The target is a DUF4738 domain-containing protein from the bacterial family Prevotellaceae. Its binding site is a surface of β-strands, where nonpolar side chains are bordered by charged residues and a largely polar loop.

Target sequence: MRRIMIKMLFYTFFVSTLTILQVGCVKKKDTNNIITHKEEKKRPKPIQKVGDFSQTRVVSWLGHNVKITTERLADKDLSLVQDENGNKYYDNKIILKIHRSDGSIFLERVFYKSDFSKFIDTSADKTTALLGVVFDRVNGDHLLFAASVGSPDNMSDEFIPLVLKVTKSGSLSIYKDTQMDTNDGSIQKSEQITEEDEEGV

Starting minibinder, 72 residues: MTKEELIKALEEAYKEVEEKYYLSKKAKWWLTVLLKRYVREGPEAMPVSETVDEFIRYMGGNSPGGLPPKNQ

In silico complex, binder last:
């Protein structure tokens, strides 16, 4: 909020300065007919990112604290992904680190879209990106993460909600999240999903 | 946190964000994922407003690839 007000103040000052310059420079008279502005837009479309992001959490698991870090990074060496409008995006890698309280490594793994390929139709491969892995919860002796592949366009509803499970031995499995798959405006439907998830606390 | 308090916190978070941005089902799903973590870990872990800020950063922040502004 305050940052927006500072930008507006800067624009107001900038506009005033431009007005003064325009008064001083009147030799060429242009009408507003320029219309027409048909601006010659020649710039190539930039390749976009979904957005780099890092999250770190400390949680109690198996009687100990563990540090869980997930990091989503655009990876320029991966094949580009294209949205429904033809915009191109870098695909992502996701780095998962789970460290014990003494700093030793429980698990470190890098995920690529190829690790999720069984959930991606071959016809959708060029339009599907690795979107994220986010820690969800401790579930007994497992750690659960929400994961997804889908369109890199934030306006698109094309995505596949997934669960990534880590066992106490460090084994990984990935499967469809059937409960969140029915969540289309989740608050309005939360009676079903919340009731299954929310054993009172 | 009770079920009713969770529902209220989620509704308030969605309302706050939807006043500024268009949220696809995918974006709402990610917001729900982040808010359920808050419920399971309790209010001392992270306030709802910080979870909303984290969500906005997760979706790309104010960059061109971020959340589309509402009614632009």
């Amino acid at each position: 909020m305050r940052r927006i007000m500072i930008k507006m103040l800067f624009y107001t000052f900038f506009v005033s300065t431009l007005t003064i310059l325009q008064v001083g420079c009147v030799k060429k008279k242009d009408t507003n007919n320029i219309i027409t502005h048909k601006e010659e837009k020649k710039r190539p479309k930039p390749i976009q990112k979904v957005g780099d992001f890092s999250q770190t959490r400390v949680v109690s698991w198996l009687g100990h604290n563990v540090k869980i870090t997930t990091e989503r990074l655009a990876d320029k060496d991966l094949s580009l992904v294209q949205d429904e409008n033809g915009n191109k995006y870098y695909d992502n890698k996701i780095i998962l680190k789970i460290h014990r309280s003494d700093g030793s490594i429980f698990l470190e793994r890098v995920f690529y879209k190829s690790d999720f390929s069984k959930f991606i139709d071959t016809s959708a491969d060029k339009t599907t990106a690795l979107l994220g892995v986010v820690f969800d919860r401790v579930n007994g002796d497992h750690l659960l993460f929400a994961a997804s592949v889908g369109s890199p366009d934030n306006m698109s509803d094309e995505f596949i909600p997934l669960v990534l499970k880590v066992t106490k031995s460090g084994s990984l499995s990935i499967y469809k999240d059937t409960q969140m798959d029915t969540n289309d405006g989740s608050i309005q439907k939360s009676e079903q999903i919340t009731e299954e998830d929310e054993e009172g606390v | 946190m009770t079920k009713e308090e969770l529902i209220k916190a989620l509704e308030e978070a969605y309302k706050e964000v939807e006043e500024k941005y268009y949220l696809s089902k995918k974006a709402k799903w990610w917001l729900t994922v982040l808010l359920k973590r808050y419920v399971r870990e309790g209010p001392e872990a992270m306030p709802v407003s910080e979870t909303v800020d984290e969500f906005i950063r997760y979706m790309g922040g104010n960059s061109p690839g971020g959340l589309p502004p509402k009614n632009q």

The binder's helix 2 lies across the strands around target V134 and A146, while helix 3 sits against target F53. The binder's loops meet the target loop containing N154 and M155. Every structure and every effect on binding described here comes from a computer prediction, not a measurement.

## E41Y in helix 2

Swapping binder E41 for tyrosine leaves predicted affinity about the same. The glutamate forms a salt bridge with target R57, whereas the tyrosine hydrogen-bonds to the backbone of target V138. Binder K26 also gains contact with target N154, so the gains may roughly offset the loss. The starting design remains the incumbent, the best so far and the basis for the next variant.

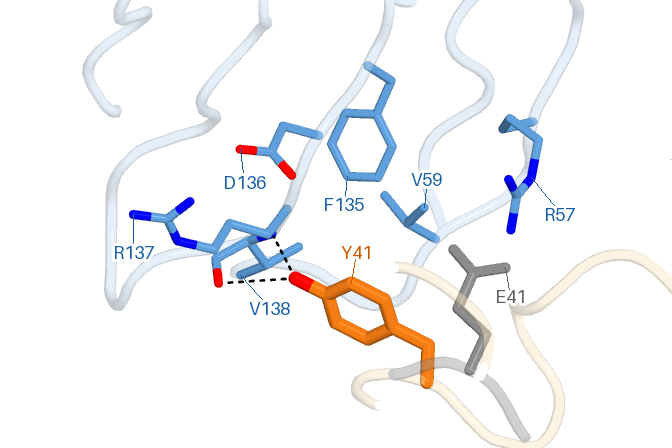
E41Y near target R57, D136 and V138, with the old side chain in gray, the new one in orange and target residues in blue. Each close-up shows one of several predicted models, with close polar atoms joined by dashes; the discussion ignores those that don't recur across predictions.

## G65N in the C-terminal loop

The G65N variant is predicted to bind better. Glycine offers only a backbone hydrogen bond to target N154. Asparagine keeps that bond, rests against N154 and uses its side chain to hydrogen-bond with the target backbone at K49, V50, P152 and N154. An amide can both donate and accept hydrogen bonds, which probably suits these exposed loops. Although binder Y22 loses contact with target M155, this variant becomes the incumbent.

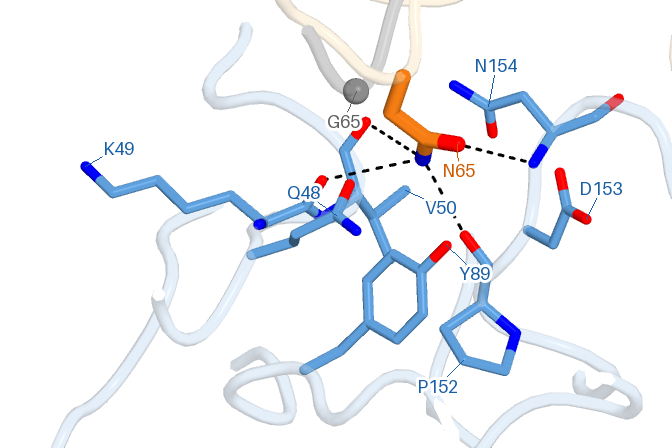
G65N beside target K49, V50, P152 and N154.

## Y58L in helix 3

With Y58L, the modelled interaction gets stronger. Leucine keeps the tyrosine's contacts with target F53 and V134 and its backbone hydrogen bond to target R72, but gives up the side-chain contacts with R72. Nearby, binder R57 gains a hydrogen bond to the backbone of target S54, while binder E54 loses one to target Q55. The smaller side chain may let the helix settle more comfortably on this nonpolar patch. The incumbent is now G65N/Y58L.

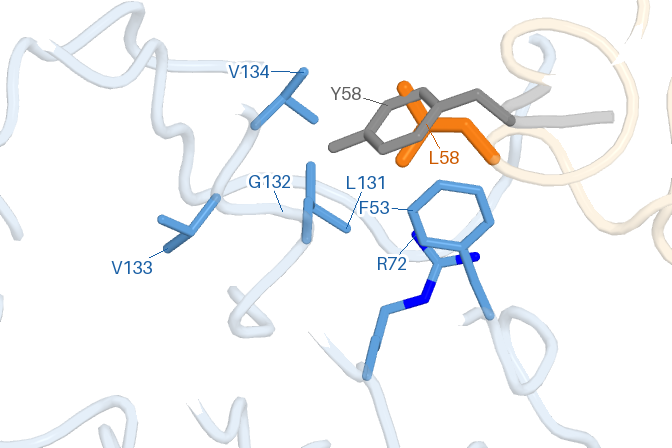
Y58L among target F53, R72 and V134.

## E54K in helix 3

E54K underperforms the incumbent in silico. The glutamate lies against target F53 and Q55, which the lysine only grazes. The binder shifts, and its R57 loses the hydrogen bond to target S54. A positive charge may be unwelcome in a region where both proteins carry arginines. E54 stays.

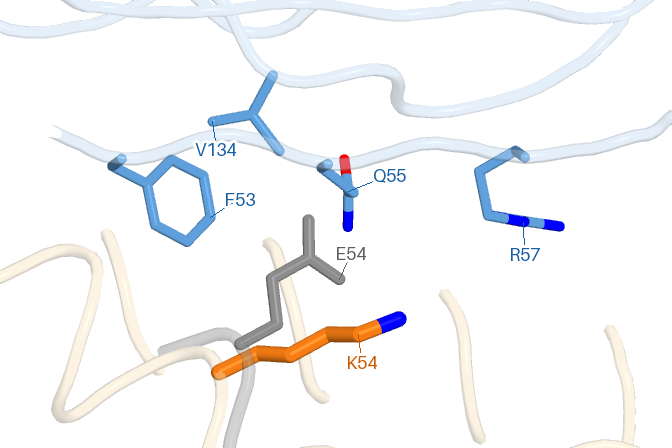
E54K with target F53, Q55 and R57.

## N65Y in the C-terminal loop

The predicted effect of N65Y is negative. In the incumbent, the asparagine side chain hydrogen-bonds to the backbone of target K49. Tyrosine instead leans on target Q48, while the backbone bond to target N154 survives. Aromatic bulk seems a poor substitute for a well-placed amide, and N65 is kept.

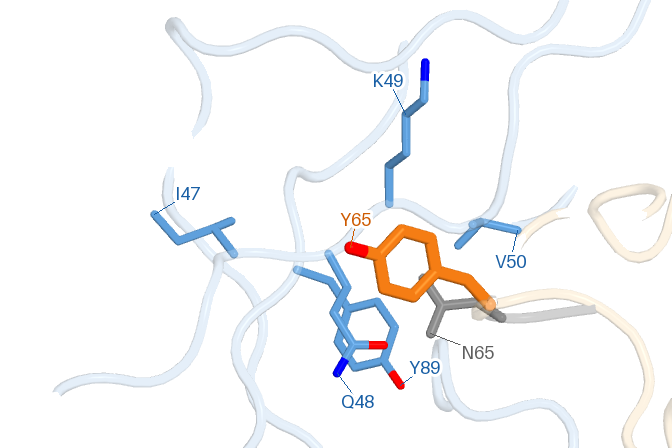
N65Y near target Q48, K49 and Y89.

## Y14I in helix 1

Predicted affinity is lower with Y14I. Neither residue makes a lasting contact with the target. Elsewhere, binder W30 gains contact with target L131, and binder R57 loses its bond to target S54. The cause may be indirect, but the contacts don't establish it. The incumbent stands.

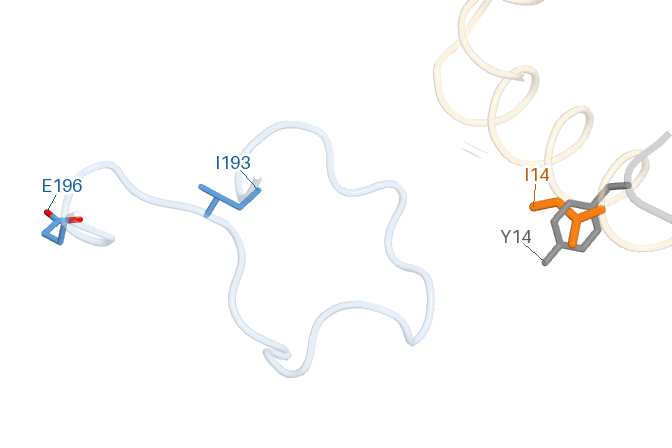
Y14I with target I193 and E196.

## K25A in helix 2

Trimming binder K25 to alanine makes the modelled interaction weaker. Both residues touch target D157 and hydrogen-bond to it through their own backbone. The binder moves on the target, but these unchanged contacts leave the result unexplained. K25A is set aside.

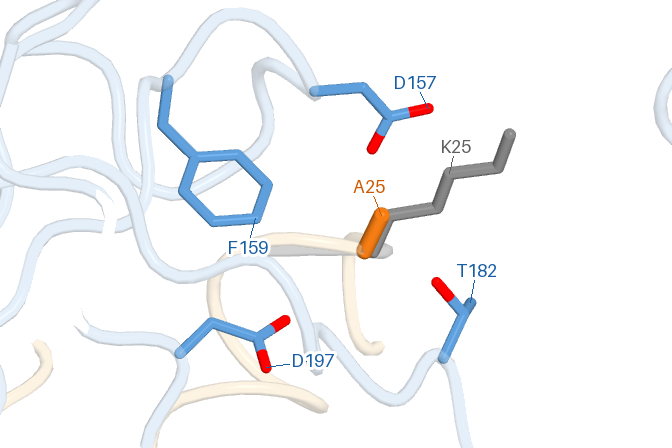
K25A beside target D157 and F159.

## L67K in the C-terminal loop

L67K is predicted to bind far worse. Neither side chain holds on to the target, yet the binder shifts and its neighboring residues lose contacts: N65 drops its backbone bond to target N154, and P68 leaves target M155. Leucine may anchor this loop against the binder's own body, a job for which charged lysine is poorly suited. L67 remains.

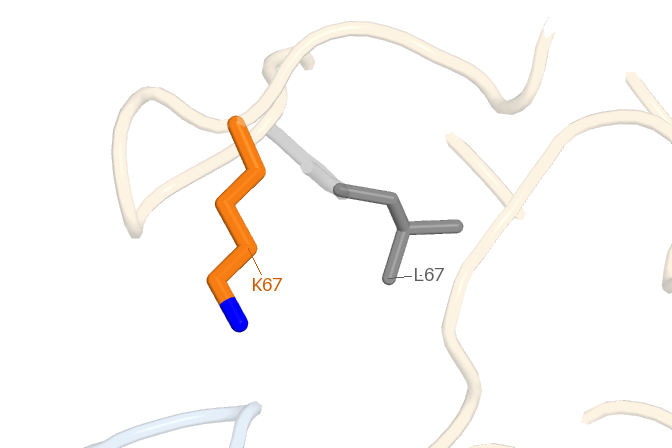
L67K with the old binder laid onto the new pose and no target residue near enough to draw.

## Y14V in helix 1

The Y14V variant underperforms in silico. Valine brushes target I187, where tyrosine has no consistent contact. The binder repositions, losing the contacts from its E54 to target Q55 and from its R57 to target S54. Valine and isoleucine are both smaller than tyrosine and β-branched, so both may support helix 1 less well. Y14 is retained.

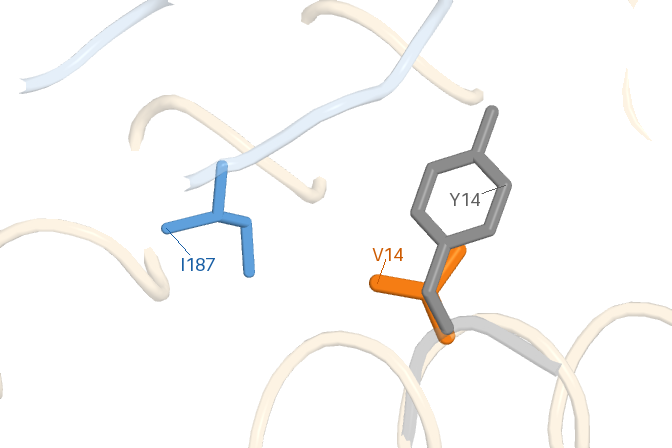
Y14V near target I187, with the old binder superimposed on the new pose.

## R37D in helix 2

Reversing a charge with R37D lowers predicted affinity. Binder R37 sits near the like charge of target R57, and aspartate turns that pairing into a salt bridge. However, the long arginine also lies along target R57, F135 and D136 and hydrogen-bonds to the F135 backbone. That reach appears to be worth more than the charge match, so R37 stays.

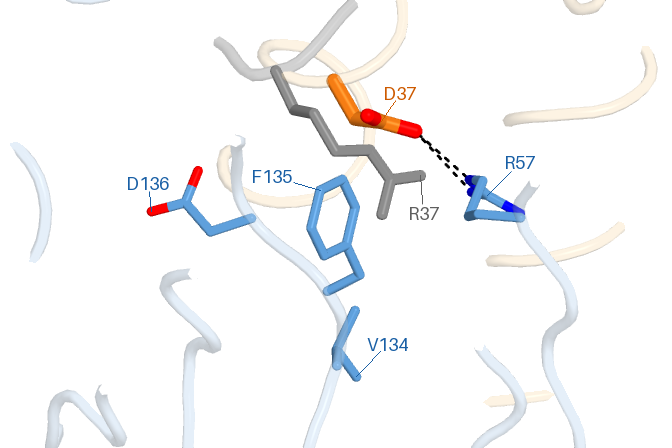
R37D among target R57, F135 and D136.

## E41Q in helix 2

E41Q has a negative predicted effect. Glutamine exchanges the salt bridge with target R57 for a hydrogen bond to the backbone of target D136, while binder R40 loses its own bond to that backbone. Unlike tyrosine in the earlier variant, glutamine apparently fails to make up for the lost bridge. The incumbent is unchanged.

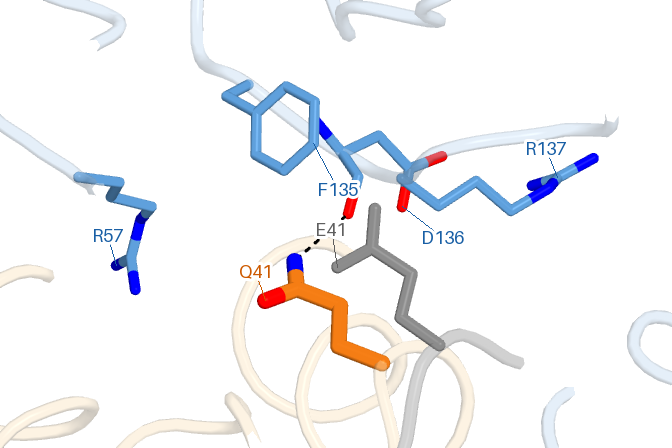
E41Q beside target R57, D136 and R137.

## W30T in helix 2

With W30T, predicted affinity is far lower. Tryptophan spreads over target G132, V134, A146, A147 and S148, small residues that leave room for a broad ring. Threonine probably cannot fill that space. The variant cannot be placed reliably on the target, so its contacts are unknown, and W30 is kept.

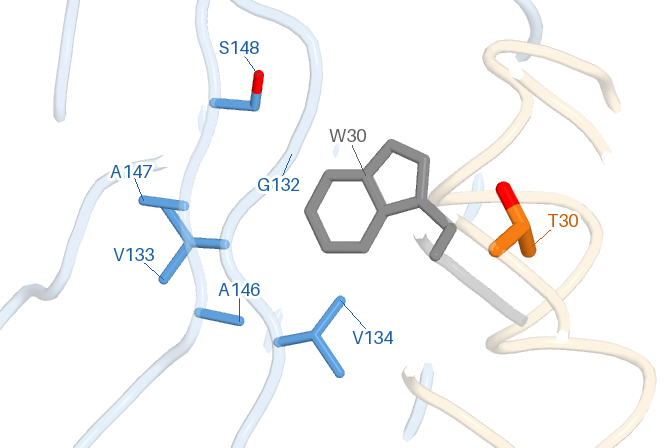
W30T near target G132, V134 and S148, with the variant laid onto the earlier design's pose.

## K3M in helix 1

The modelled interaction gets weaker with K3M. Lysine has no persistent target contact, while methionine touches target Q192 as the binder shifts. Binder E54 also trades its packing against target Q55 for a hydrogen bond. These changes offer no clear explanation, and the swap is dropped.

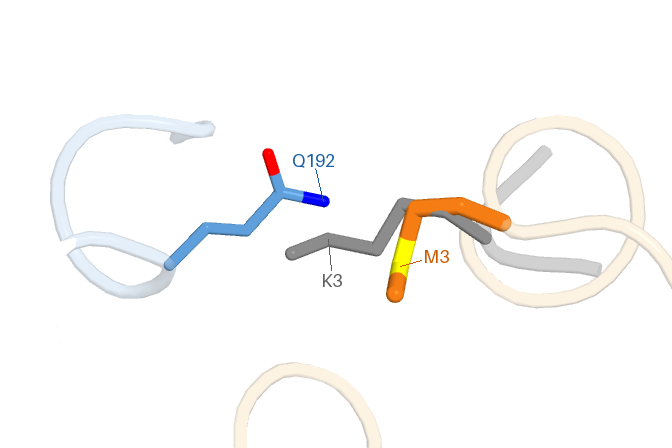
K3M beside target Q192, with the old binder overlaid on the new pose.

## L34R in helix 2

L34R is predicted to bind worse. Leucine only skims target V134, whereas arginine presses against it and hydrogen-bonds to the backbone of target F135. But it also brings another positive charge close to target R57, and binder V33 loses contact with target A146. Those costs may outweigh the added contacts. L34 stays.

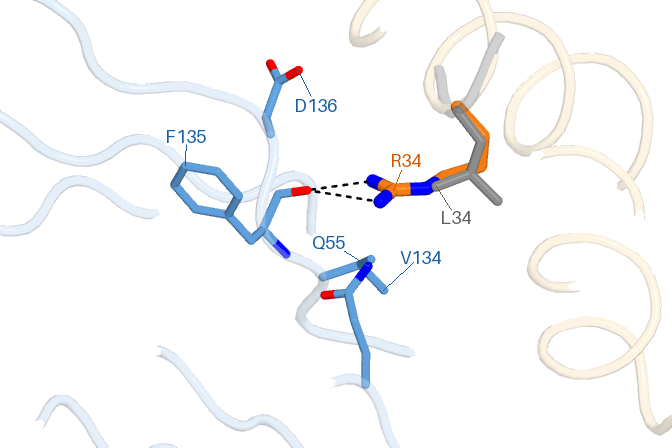
L34R near target Q55, V134 and F135.

## E41V in helix 2

E41V underperforms the incumbent in silico. Valine loses the salt bridge with target R57 and makes no stable contact in its place. The binder shifts, picking up contacts with target T182, I187 and E191 that apparently fail to compensate. E41 is retained.

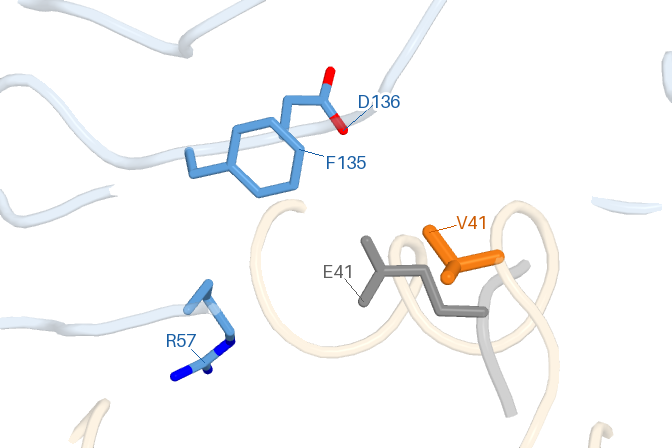
E41V with target R57, F135 and D136.

## What this target wants

The best design is G65N/Y58L, which has a confidently modelled interface and is predicted to bind far better than the start.

Final sequence: MTKEELIKALEEAYKEVEEKYYLSKKAKWWLTVLLKRYVREGPEAMPVSETVDEFIRLMGGNSPNGLPPKNQ

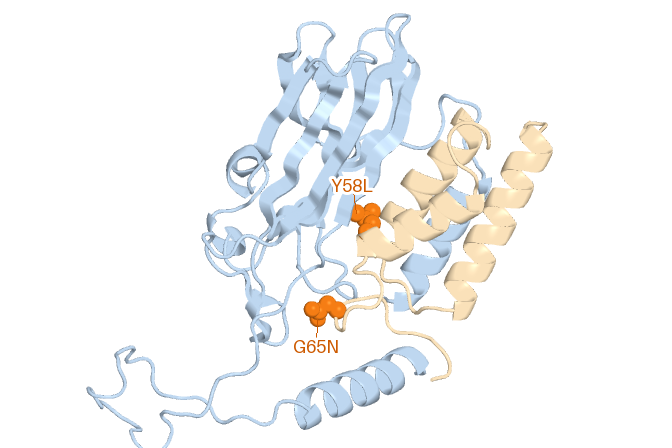
The final complex, with the target in pale blue, the binder in pale orange and the G65N/Y58L side chains as orange spheres.

The predictions favor a nonpolar center with a broad aromatic at binder position 30, covering the small residues around target G132 and A147. Binder W29 and V33 extend that surface, and binder K26 hydrogen-bonds to the target loop's backbone, though no swap tests these residues. Against target F53 and V134, leucine is preferred to tyrosine at binder position 58.

Around that center, they favor polar binder side chains with the right reach: asparagine at 65 for the target backbone, arginine at 37 for target F135 and D136, and glutamate at 54 beside target F53 and Q55. Glutamate at 41 pairs with target R57, and tyrosine is the only replacement tried that holds level.

The predictions argue against shrinking binder W30 to threonine, placing a positive charge at binder positions 34, 54 or 67, or giving up R37's reach for a salt bridge. They also favor keeping binder K3, Y14, K25 and L67, whose value is not evident from their target contacts alone.